# A helical minibinder against GlcG

The starting design was an 80-residue helical minibinder with no settled place on its target, the Glc operon protein GlcG from Pseudomonadota. All structures and binding changes described here were computed for each variant, and none was measured.

Target sequence: MRFARLAALGGGIAALTAGIAFAQVPQYGPNVTIEQARKMVAAGVVEAKKNNWPVAIAVVDTAGQLVAFERLDQTQTASTMIAQDKAVSAAMLRRPTKVIQDALAAGGAGVRFLGLRYASPVEGGIPITVDGKIVGGIGVSGVTSEQDGMVAAAGLAGLK

Starting binder: MEELSFEERLRRYQKAYREADTLEEFLERVKGIPIKPEDIYWVYAWASAFLVIEGIDPESRASRSRKVLRALRKAAEEGR

Structure prediction before any mutation:
């Protein structure tokens, strides 16, 4: 009797059809426009200035290419590139950088993010979405990672 | 049958974000969407924007943001 046809099809597929989708990220849409990018940078700058937080703010498109950028006076010089790295990570890995930060803090398999070329493991990078699709990323650096994240969130609010 | 795709859930969260004026209203609007683990940090990011919009001071924002994140994680575990 042939046994090969029954062995694999039964229980695993029926029980776990939703499980194949558990690692989902949004699909890419059209790139963020310069007008949208400028609104977000401006909103982030307003928030940063209110709190006296010297930061750099970057908006990149879906391919991680810089669209808009502003660095406030007195910002640590590394933050020019770190803000861009956070924006690139958010856009190209299609998840907030805080996801990566928390995965590393938990240890285990999450440590593998350190080996990824575009991964920034520090809060302050958030994907920009329109109609459920990623159109770019915003990244902020210059103060604590929580404060960078607050400025990035203010940038998102600029498109509201 | 009505299991929403990730893209459709994200679209609905973004609509809630666009239409709400406060964190409380935003969270109320997203209650009807079954949150999945992959959604948590997206909803968290938009919730954090409302703390900025409402003018909550930075120290209070940090505490409230962490509370929001914990609540979203719990909801995702319970809702599966």
């Amino acid at each position: 009797m042939r046994f090969a046809r029954l062995a694999a099809l039964g229980g695993g597929i029926a029980a776990l059809t939703a499980g194949i989708a558990f690692a989902q990220v949004p699909q890419y849409g059209p790139n963020v426009t310069i007008e949208q990018a400028r609104k977000m940078v401006a909103a982030g700058v307003v928030e940063a200035k209110k709190n006296n937080w010297p930061v750099a703010i970057a908006v990149v498109d879906t391919a991680g290419q810089l669209v808009a950028f502003e660095r406030l006076d007195q910002t640590q010089t590394a933050s020019t590139m770190i803000a861009q790295d956070k924006a690139v990570s958010a856009a190209m890995l299609r998840r907030p950088t805080k996801v990566i930060q928390d995965a590393l803090a938990a240890g285990g398999a999450g440590v593998r993010f350190l080996g990824l070329r575009y991964a920034s493991p520090v809060e302050g990078g958030i994907p920009i979405t329109v109609d459920g699709k990623i159109v770019g990323g915003i990244g902020v650096s210059g103060v604590t990672s929580e404060q960078d994240g607050m400025v990035a969130a203010a940038g998102l609010a600029g498109l509201k | 049958m009505e299991e929403l795709s990730f893209e459709e859930r994200l679209r609905r969260y973004q609509k809630a974000y666009r239409e709400a004026d406060t964190l409380e209203e935003f969270l109320e609007r997203v209650k009807g969407i079954p949150i999945k683990p992959e959604d948590i940090y997206w909803v968290y990011a938009w919730a954090s924007a409302f703390l900025v919009i409402e003018g909550i001071d930075p120290e209070s924002r940090a505490s409230r943001s962490r509370k929001v994140l914990r609540a979203l994680r719990k909801a995702a575990e319970e809702g599966r």

Each design was made by editing the best binder so far, called the reference, and was compared with it.

## Helices 1, 3 and 4

The first design combined Arg18 to Glu in helix 1 with Tyr44 to Arg and Ala45 to Thr in helix 3. Without a reliable starting pose, the old residues had no assignable partners. My read on the prediction was a probable gain in affinity, and this became the reference. Arg44 formed a salt bridge with target Glu123, although it also lay against the like-charged target Lys98. Thr45 rested on target Ile126, and Glu18 grazed target Lys160. The helix 3 pair plausibly anchored the binder, but neither edit was tried alone.

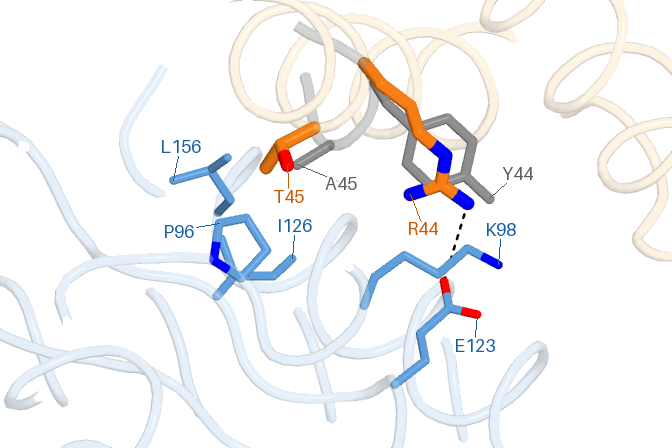
Tyr44 to Arg and Ala45 to Thr, with old side chains gray, new ones orange, and target residues including Lys98, Glu123 and Ile126 blue. Only one of the repeated predictions is pictured each time, with dashes for its possible hydrogen bonds; the text goes by what most predictions agree on, which may be fewer bonds.

Next came Glu7 to Met, Tyr17 to Leu and Glu77 to Ala. Glu7 had paired with target Lys133, Tyr17 had met target Lys160 through packing and a backbone hydrogen bond, and Glu77 had no regular partner. The set was predicted to be highly detrimental to binding. No dependable pose remained, perhaps because helix 1 lost support at two points.

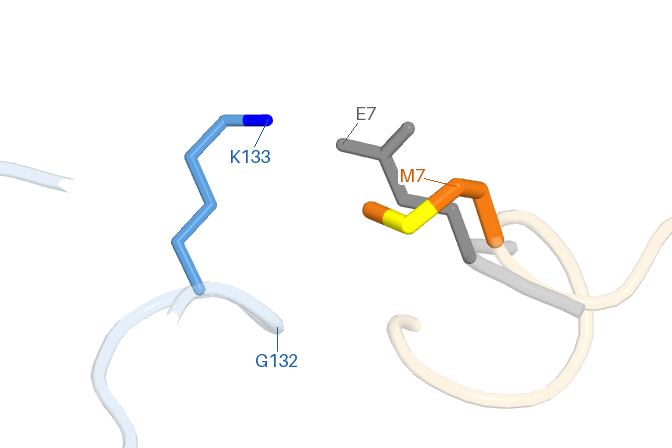
Glu7 to Met, overlaid on the reference pose near target Gly132 and Lys133.

Asp57 to Ser, in a loop, and Leu69 to Met, in helix 4, changed residues without lasting target contacts. In the calculation this design came out far ahead and became the reference. Neither new residue engaged the target, so the contacts did not explain the gain.

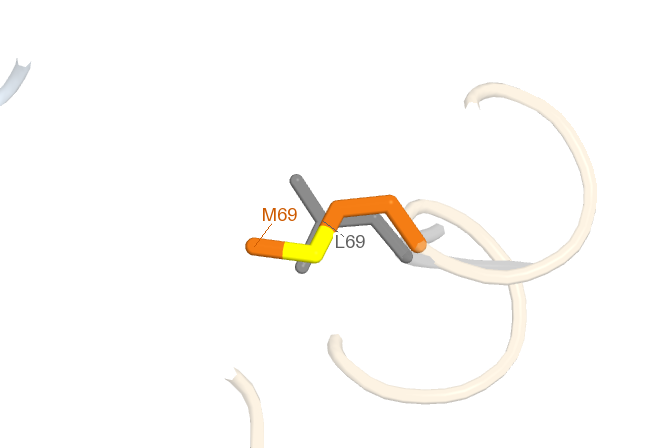
Leu69 to Met, with no target residue near enough to draw.

Leu10 to Ile came with Val30 to Ile and Ala71 to Arg. Only Leu10 had consistently touched the target, at Pro26 and Gly132. The modelled grip was about as tight as before, and the reference stayed. Ile10 kept both partners while the other two positions remained unengaged, suggesting that this patch accepted either aliphatic shape.

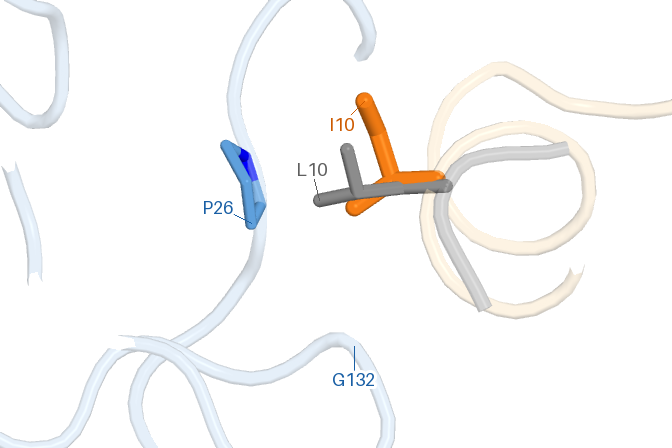
Leu10 to Ile beside target Pro26 and Gly132.

## The polar contacts

Glu3 to Lys, Arg44 to Ser and Arg73 to Glu followed. Arg44 had bridged to target Glu123, while Glu3 and Arg73 had brushed target Thr17 and Asp102, respectively. I read the computed result as a large loss in affinity. None of the replacements held a target contact. Serine was presumably too short to reach across, and it lacked the charge, though both charge reversals could have contributed.

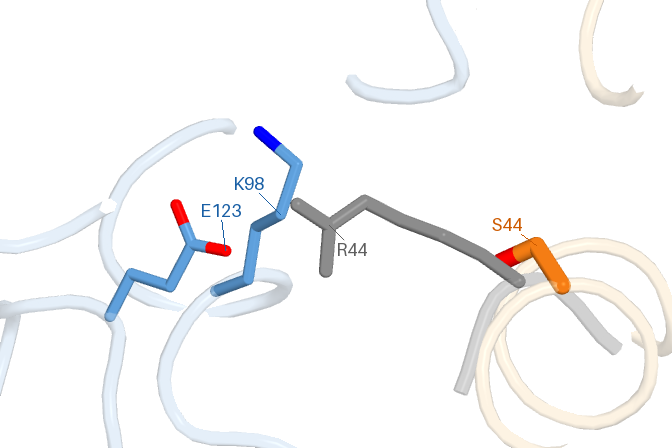
Arg44 to Ser with target Lys98 and Glu123.

Another design paired Gln14 to Lys with Arg44 to Gln, again changing the partner of target Glu123. Gln14 had hydrogen-bonded to the target backbone at Thr129, Asp131 and Gly132, and to the side chain of that threonine. The pair was predicted to harm binding severely, and the binder's placement became uncertain. A glutamine amide both donates and accepts hydrogen bonds, whereas lysine only donates, so this network may have failed along with the salt bridge.

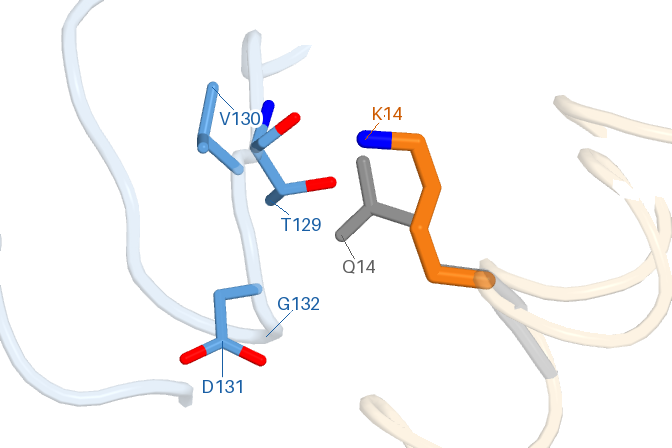
Gln14 to Lys, overlaid on the reference pose by target Thr129, Val130, Asp131 and Gly132.

## The packing surfaces

Ala20 to Gln, Ala49 to Lys and Ala62 to Pro replaced three small residues. Ala20 had made a backbone hydrogen bond to target Lys160, Ala49 had sat against target Ala157, and Ala62 had skimmed target Glu146 and Met150. The prediction put this design far behind the reference, with no clear docking position. Lysine probably did not fit where two alanines had met, and proline may have distorted helix 4.

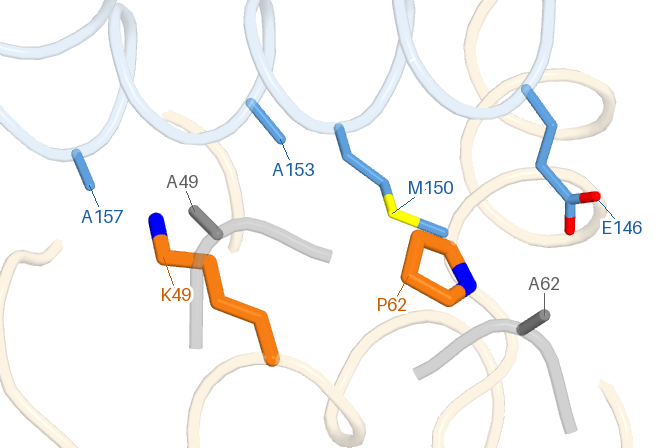
Ala49 to Lys and Ala62 to Pro, overlaid on the reference pose with target Glu146, Met150, Ala153 and Ala157.

Phe6 to Leu, Glu7 to Arg and Glu18 to Met all fell in helix 1. Phe6 had covered target Gln24, Val25 and Pro26, Glu7 had paired with target Lys133, and Glu18 had a backbone hydrogen bond to target Lys160. The expected grip was much looser, and no pose could be trusted. Losing the ring and setting arginine opposite a lysine were both plausible causes.

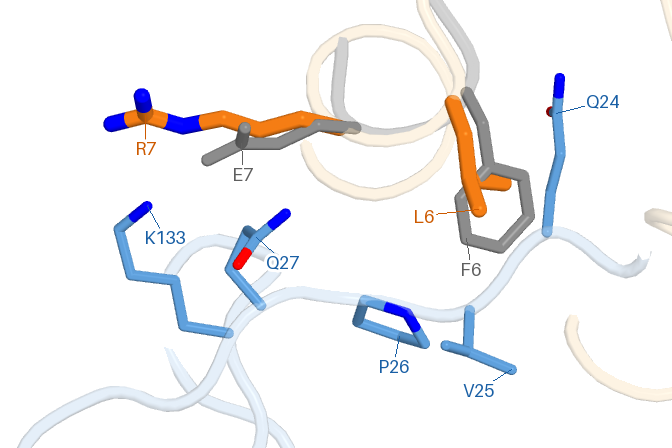
Phe6 to Leu and Glu7 to Arg, overlaid on the reference pose near target Gln24 through Gln27 and Lys133.

Phe6 to His was then combined with Glu38 to Ser and Trp46 to Thr. Like Phe6, Glu38 had leaned on target Gln24, while Trp46 had just reached target Thr129 and Leu156. My reading of the model was a steep drop in affinity. The binder had no definite seat, possibly because histidine and threonine offered less nonpolar surface than the rings they replaced.

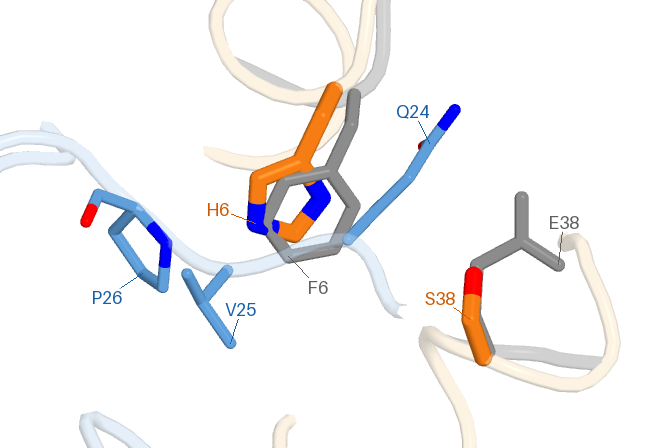
Phe6 to His and Glu38 to Ser, overlaid on the reference pose by target Gln24, Val25 and Pro26.

Thr45 to Trp and Ala62 to Lys enlarged one residue resting on target Ile126 and another bordering target Glu146 and Met150. These edits were predicted to be very damaging to binding. The complex lost its defined arrangement, and I suspected that an indole was too bulky for the space threonine had filled.

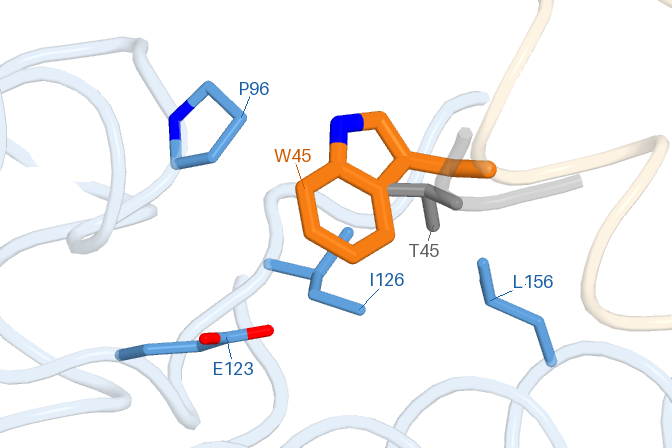
Thr45 to Trp among target Pro96, Glu123, Ile126 and Leu156.

Ile53 to Trp accompanied Pro58 to Leu. The binder's Ile53 had lain against target Ala157 and Lys160, and its Pro58 against the target's own Trp53. If tested, this design would be expected to trail the reference by a long way. It found no convincing pose. Crowding at binder position 53 could have been responsible, as could losing a proline suited to stacking on an aromatic ring.

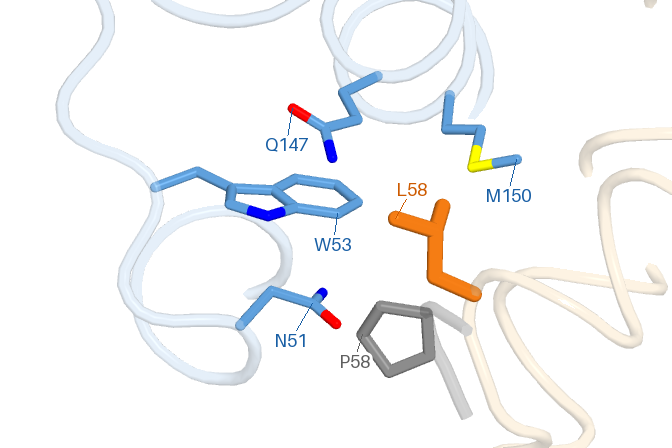
Pro58 to Leu near target Asn51, Trp53, Gln147 and Met150.

## Along helix 3 and its neighbours

Trp46 to Phe and Phe50 to Leu trimmed two aromatics. Trp46 had only skirted target Thr129 and Leu156, and Phe50 had pressed on target Lys160. The predicted grip was much tighter, and both edits were carried forward. Phe46 and Leu50 made only glancing contact with target Thr129 and Lys160, respectively. Elsewhere, binder Pro58 gained packing against target Met150, and binder Trp42 left target Ile134. Smaller side chains may have let the helices settle better, since the edited residues added no contacts themselves.

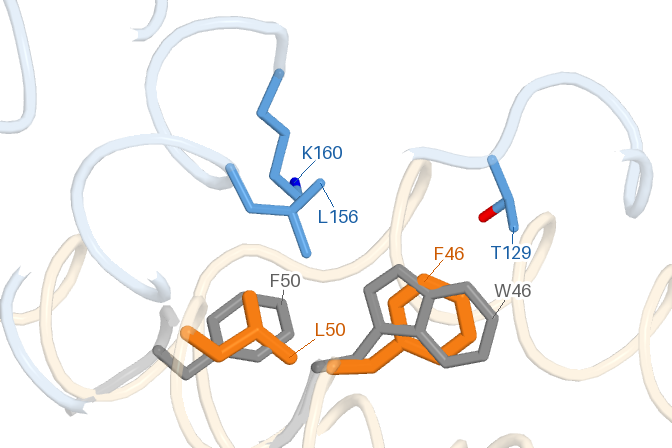
Trp46 to Phe and Phe50 to Leu with target Thr129, Leu156 and Lys160.

On this reference, Glu7 to Phe was paired with Tyr41 to Leu. Glu7 by now only grazed target Gln27, but Tyr41 lay across target Lys98, Val99 and Asp102, hydrogen-bonding to the aspartate. I took the prediction as a large loss in affinity. Phe7 met target Lys133, and Leu41 kept target Lys98 and Val99 but lost the aspartate. The missing hydroxyl was a likely factor, although more distant contacts went too, including that of binder Pro58 with target Met150.

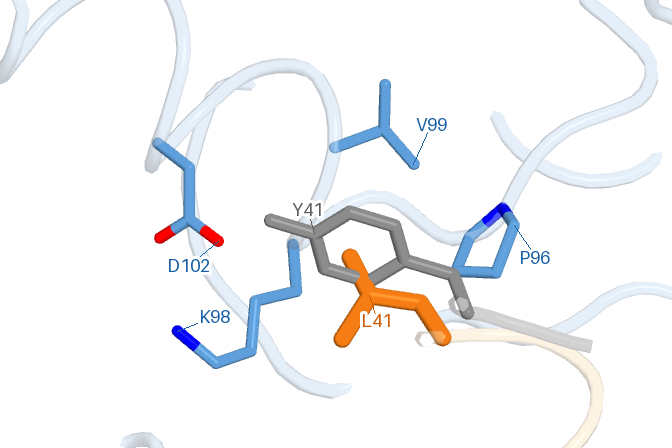
Tyr41 to Leu beside target Pro96, Lys98, Val99 and Asp102.

Gln14 to Ile, Tyr41 to His and Glu77 to Gln came together. Gln14 had bonded to the target's Thr129 to Gly132 stretch and Tyr41 to target Asp102, while Glu77 stood clear. The combination was computed to be strongly detrimental to binding, and the pose was left unresolved. Isoleucine's side chain cannot hydrogen-bond and histidine is shorter than tyrosine, so both polar anchors probably suffered.

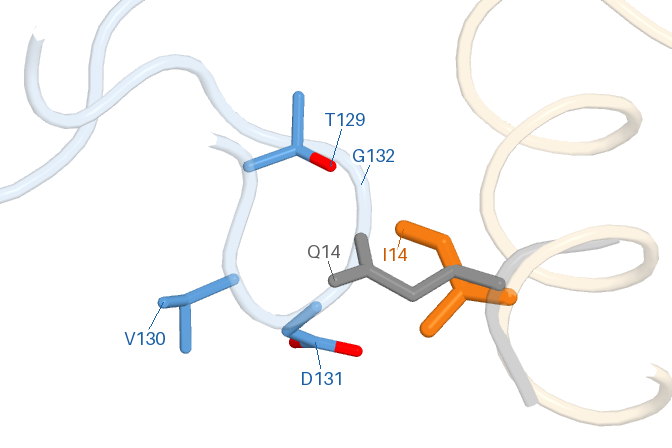
Gln14 to Ile, overlaid on the reference pose along target Thr129 through Gly132.

Tyr17 to Phe and Phe46 to Ser altered a partner of target Lys160 and a marginal neighbour of target Thr129. The modelled design fell far behind the reference. Phe17 preserved tyrosine's contacts, but Ser46 held none, and the binder shifted, returning its Trp42 to target Ile134. Position 46 may have needed some hydrophobic bulk to support the binder's shape, though a role for the Tyr17 hydroxyl could not be excluded.

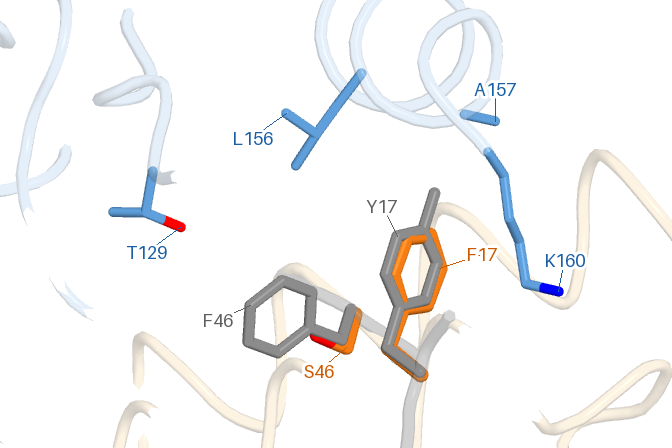
Tyr17 to Phe and Phe46 to Ser with target Thr129, Leu156, Ala157 and Lys160.

Tyr41 to Lys, Thr45 to Tyr and Arg61 to Gln replaced the respective partners of target Asp102, Ile126 and Glu47, the last held by a salt bridge. The computed grip was far looser, with no reliable placement. A large ring at position 45 again looked hard to accommodate, but losing the Tyr41 packing or the salt bridge could have mattered as much.

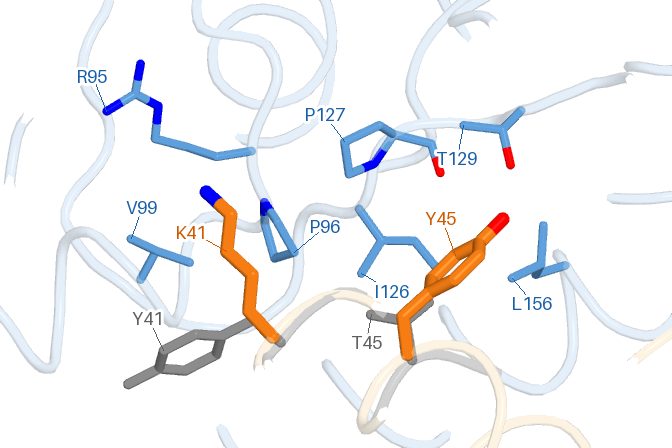
Thr45 to Tyr and Tyr41 to Lys, overlaid on the reference pose near target Pro96, Val99, Ile126 and Leu156.

Arg44 to Gln returned, this time with Leu50 to Trp. Arg44 had paired with target Glu123, and Leu50 had scarcely reached target Lys160. My read on this prediction was a probable loss in affinity, plain rather than drastic. Gln44 kept no steady partner. Trp50 lay on target Lys160, and binder Trp42, Ala49 and Val52 picked up target Ile134, Leu156 and Ala153, respectively. The extra packing apparently did not make up for the lost charge pair.

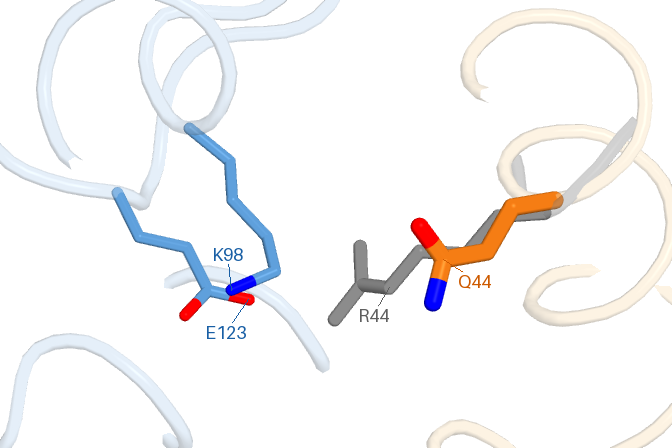
Arg44 to Gln with target Lys98 and Glu123.

Ser48 to Asn and Val52 to Ile modestly enlarged residues that had brushed target Ala153 and rested on target Ala154, respectively. The pair was predicted to weaken binding greatly. Asn48 reached target Met150 and Ile52 covered both alanines, but the binder moved, losing its Arg11 salt bridge to target Asp131 and its Pro58 contact with target Met150. Even this much bulk may have levered the helices out of position.

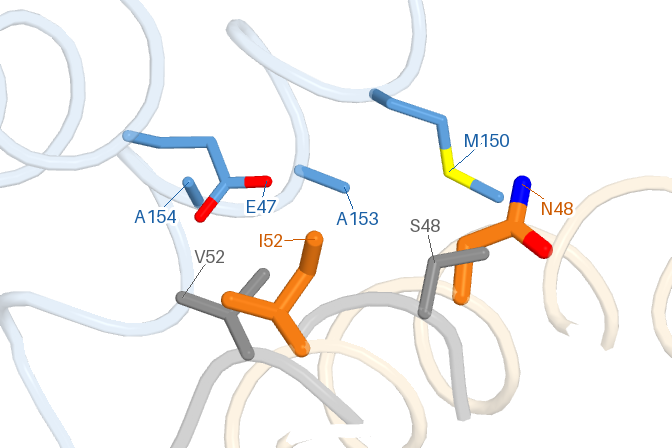
Ser48 to Asn and Val52 to Ile near target Glu47, Met150, Ala153 and Ala154.

## The whole interface

The best design carried Arg18 to Glu, Tyr44 to Arg, Ala45 to Thr, Trp46 to Phe, Phe50 to Leu, Asp57 to Ser and Leu69 to Met. It had a well-defined modelled interface and was predicted to bind far better than the start.

Its sequence: MEELSFEERLRRYQKAYEEADTLEEFLERVKGIPIKPEDIYWVRTFASALLVIEGISPESRASRSRKVMRALRKAAEEGR

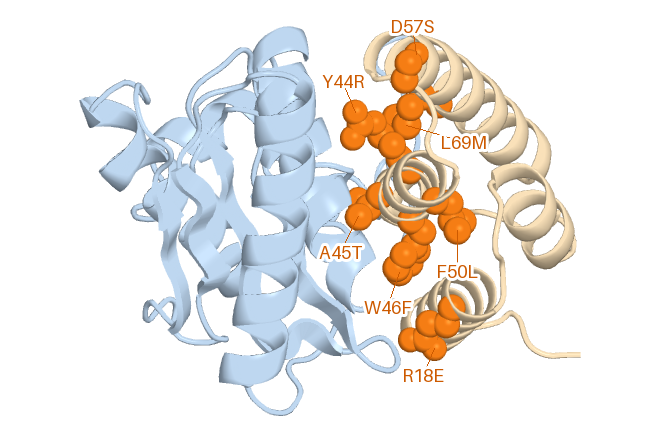
The final complex, with the target pale blue, the binder pale orange and side chains that differ from the start as orange spheres.

On binder helix 1, the predictions favored a phenyl ring at position 6 over target Gln24 to Pro26, leucine or isoleucine at 10, and glutamine at 14 to bond with the target backbone. On helix 3, they favored Tyr41 facing target Asp102 and Arg44 facing target Glu123. The best design also spread Trp42 over target Pro26, Arg94, Pro127 and Thr129, and gathered Tyr17, Glu18 and Ala20 around target Lys160. Its Arg11, Arg61, Arg66 and Arg73 paired with target Asp131, Glu47, Glu146 and Asp102, respectively.

Where the surfaces met closely, the predictions favored compact binder residues: Thr45, Ser48, Ala49, Val52 and Ile53, with Pro58 against target Trp53 and Met150. Moderate hydrophobic side chains suited positions 46 and 50. Because edits came in groups, these individual preferences remained inferences. Overall, the predictions argued against stripping the polar anchors at binder positions 14, 41 and 44, and against adding bulk to the close-fitting face of helix 3, even when it created new contacts.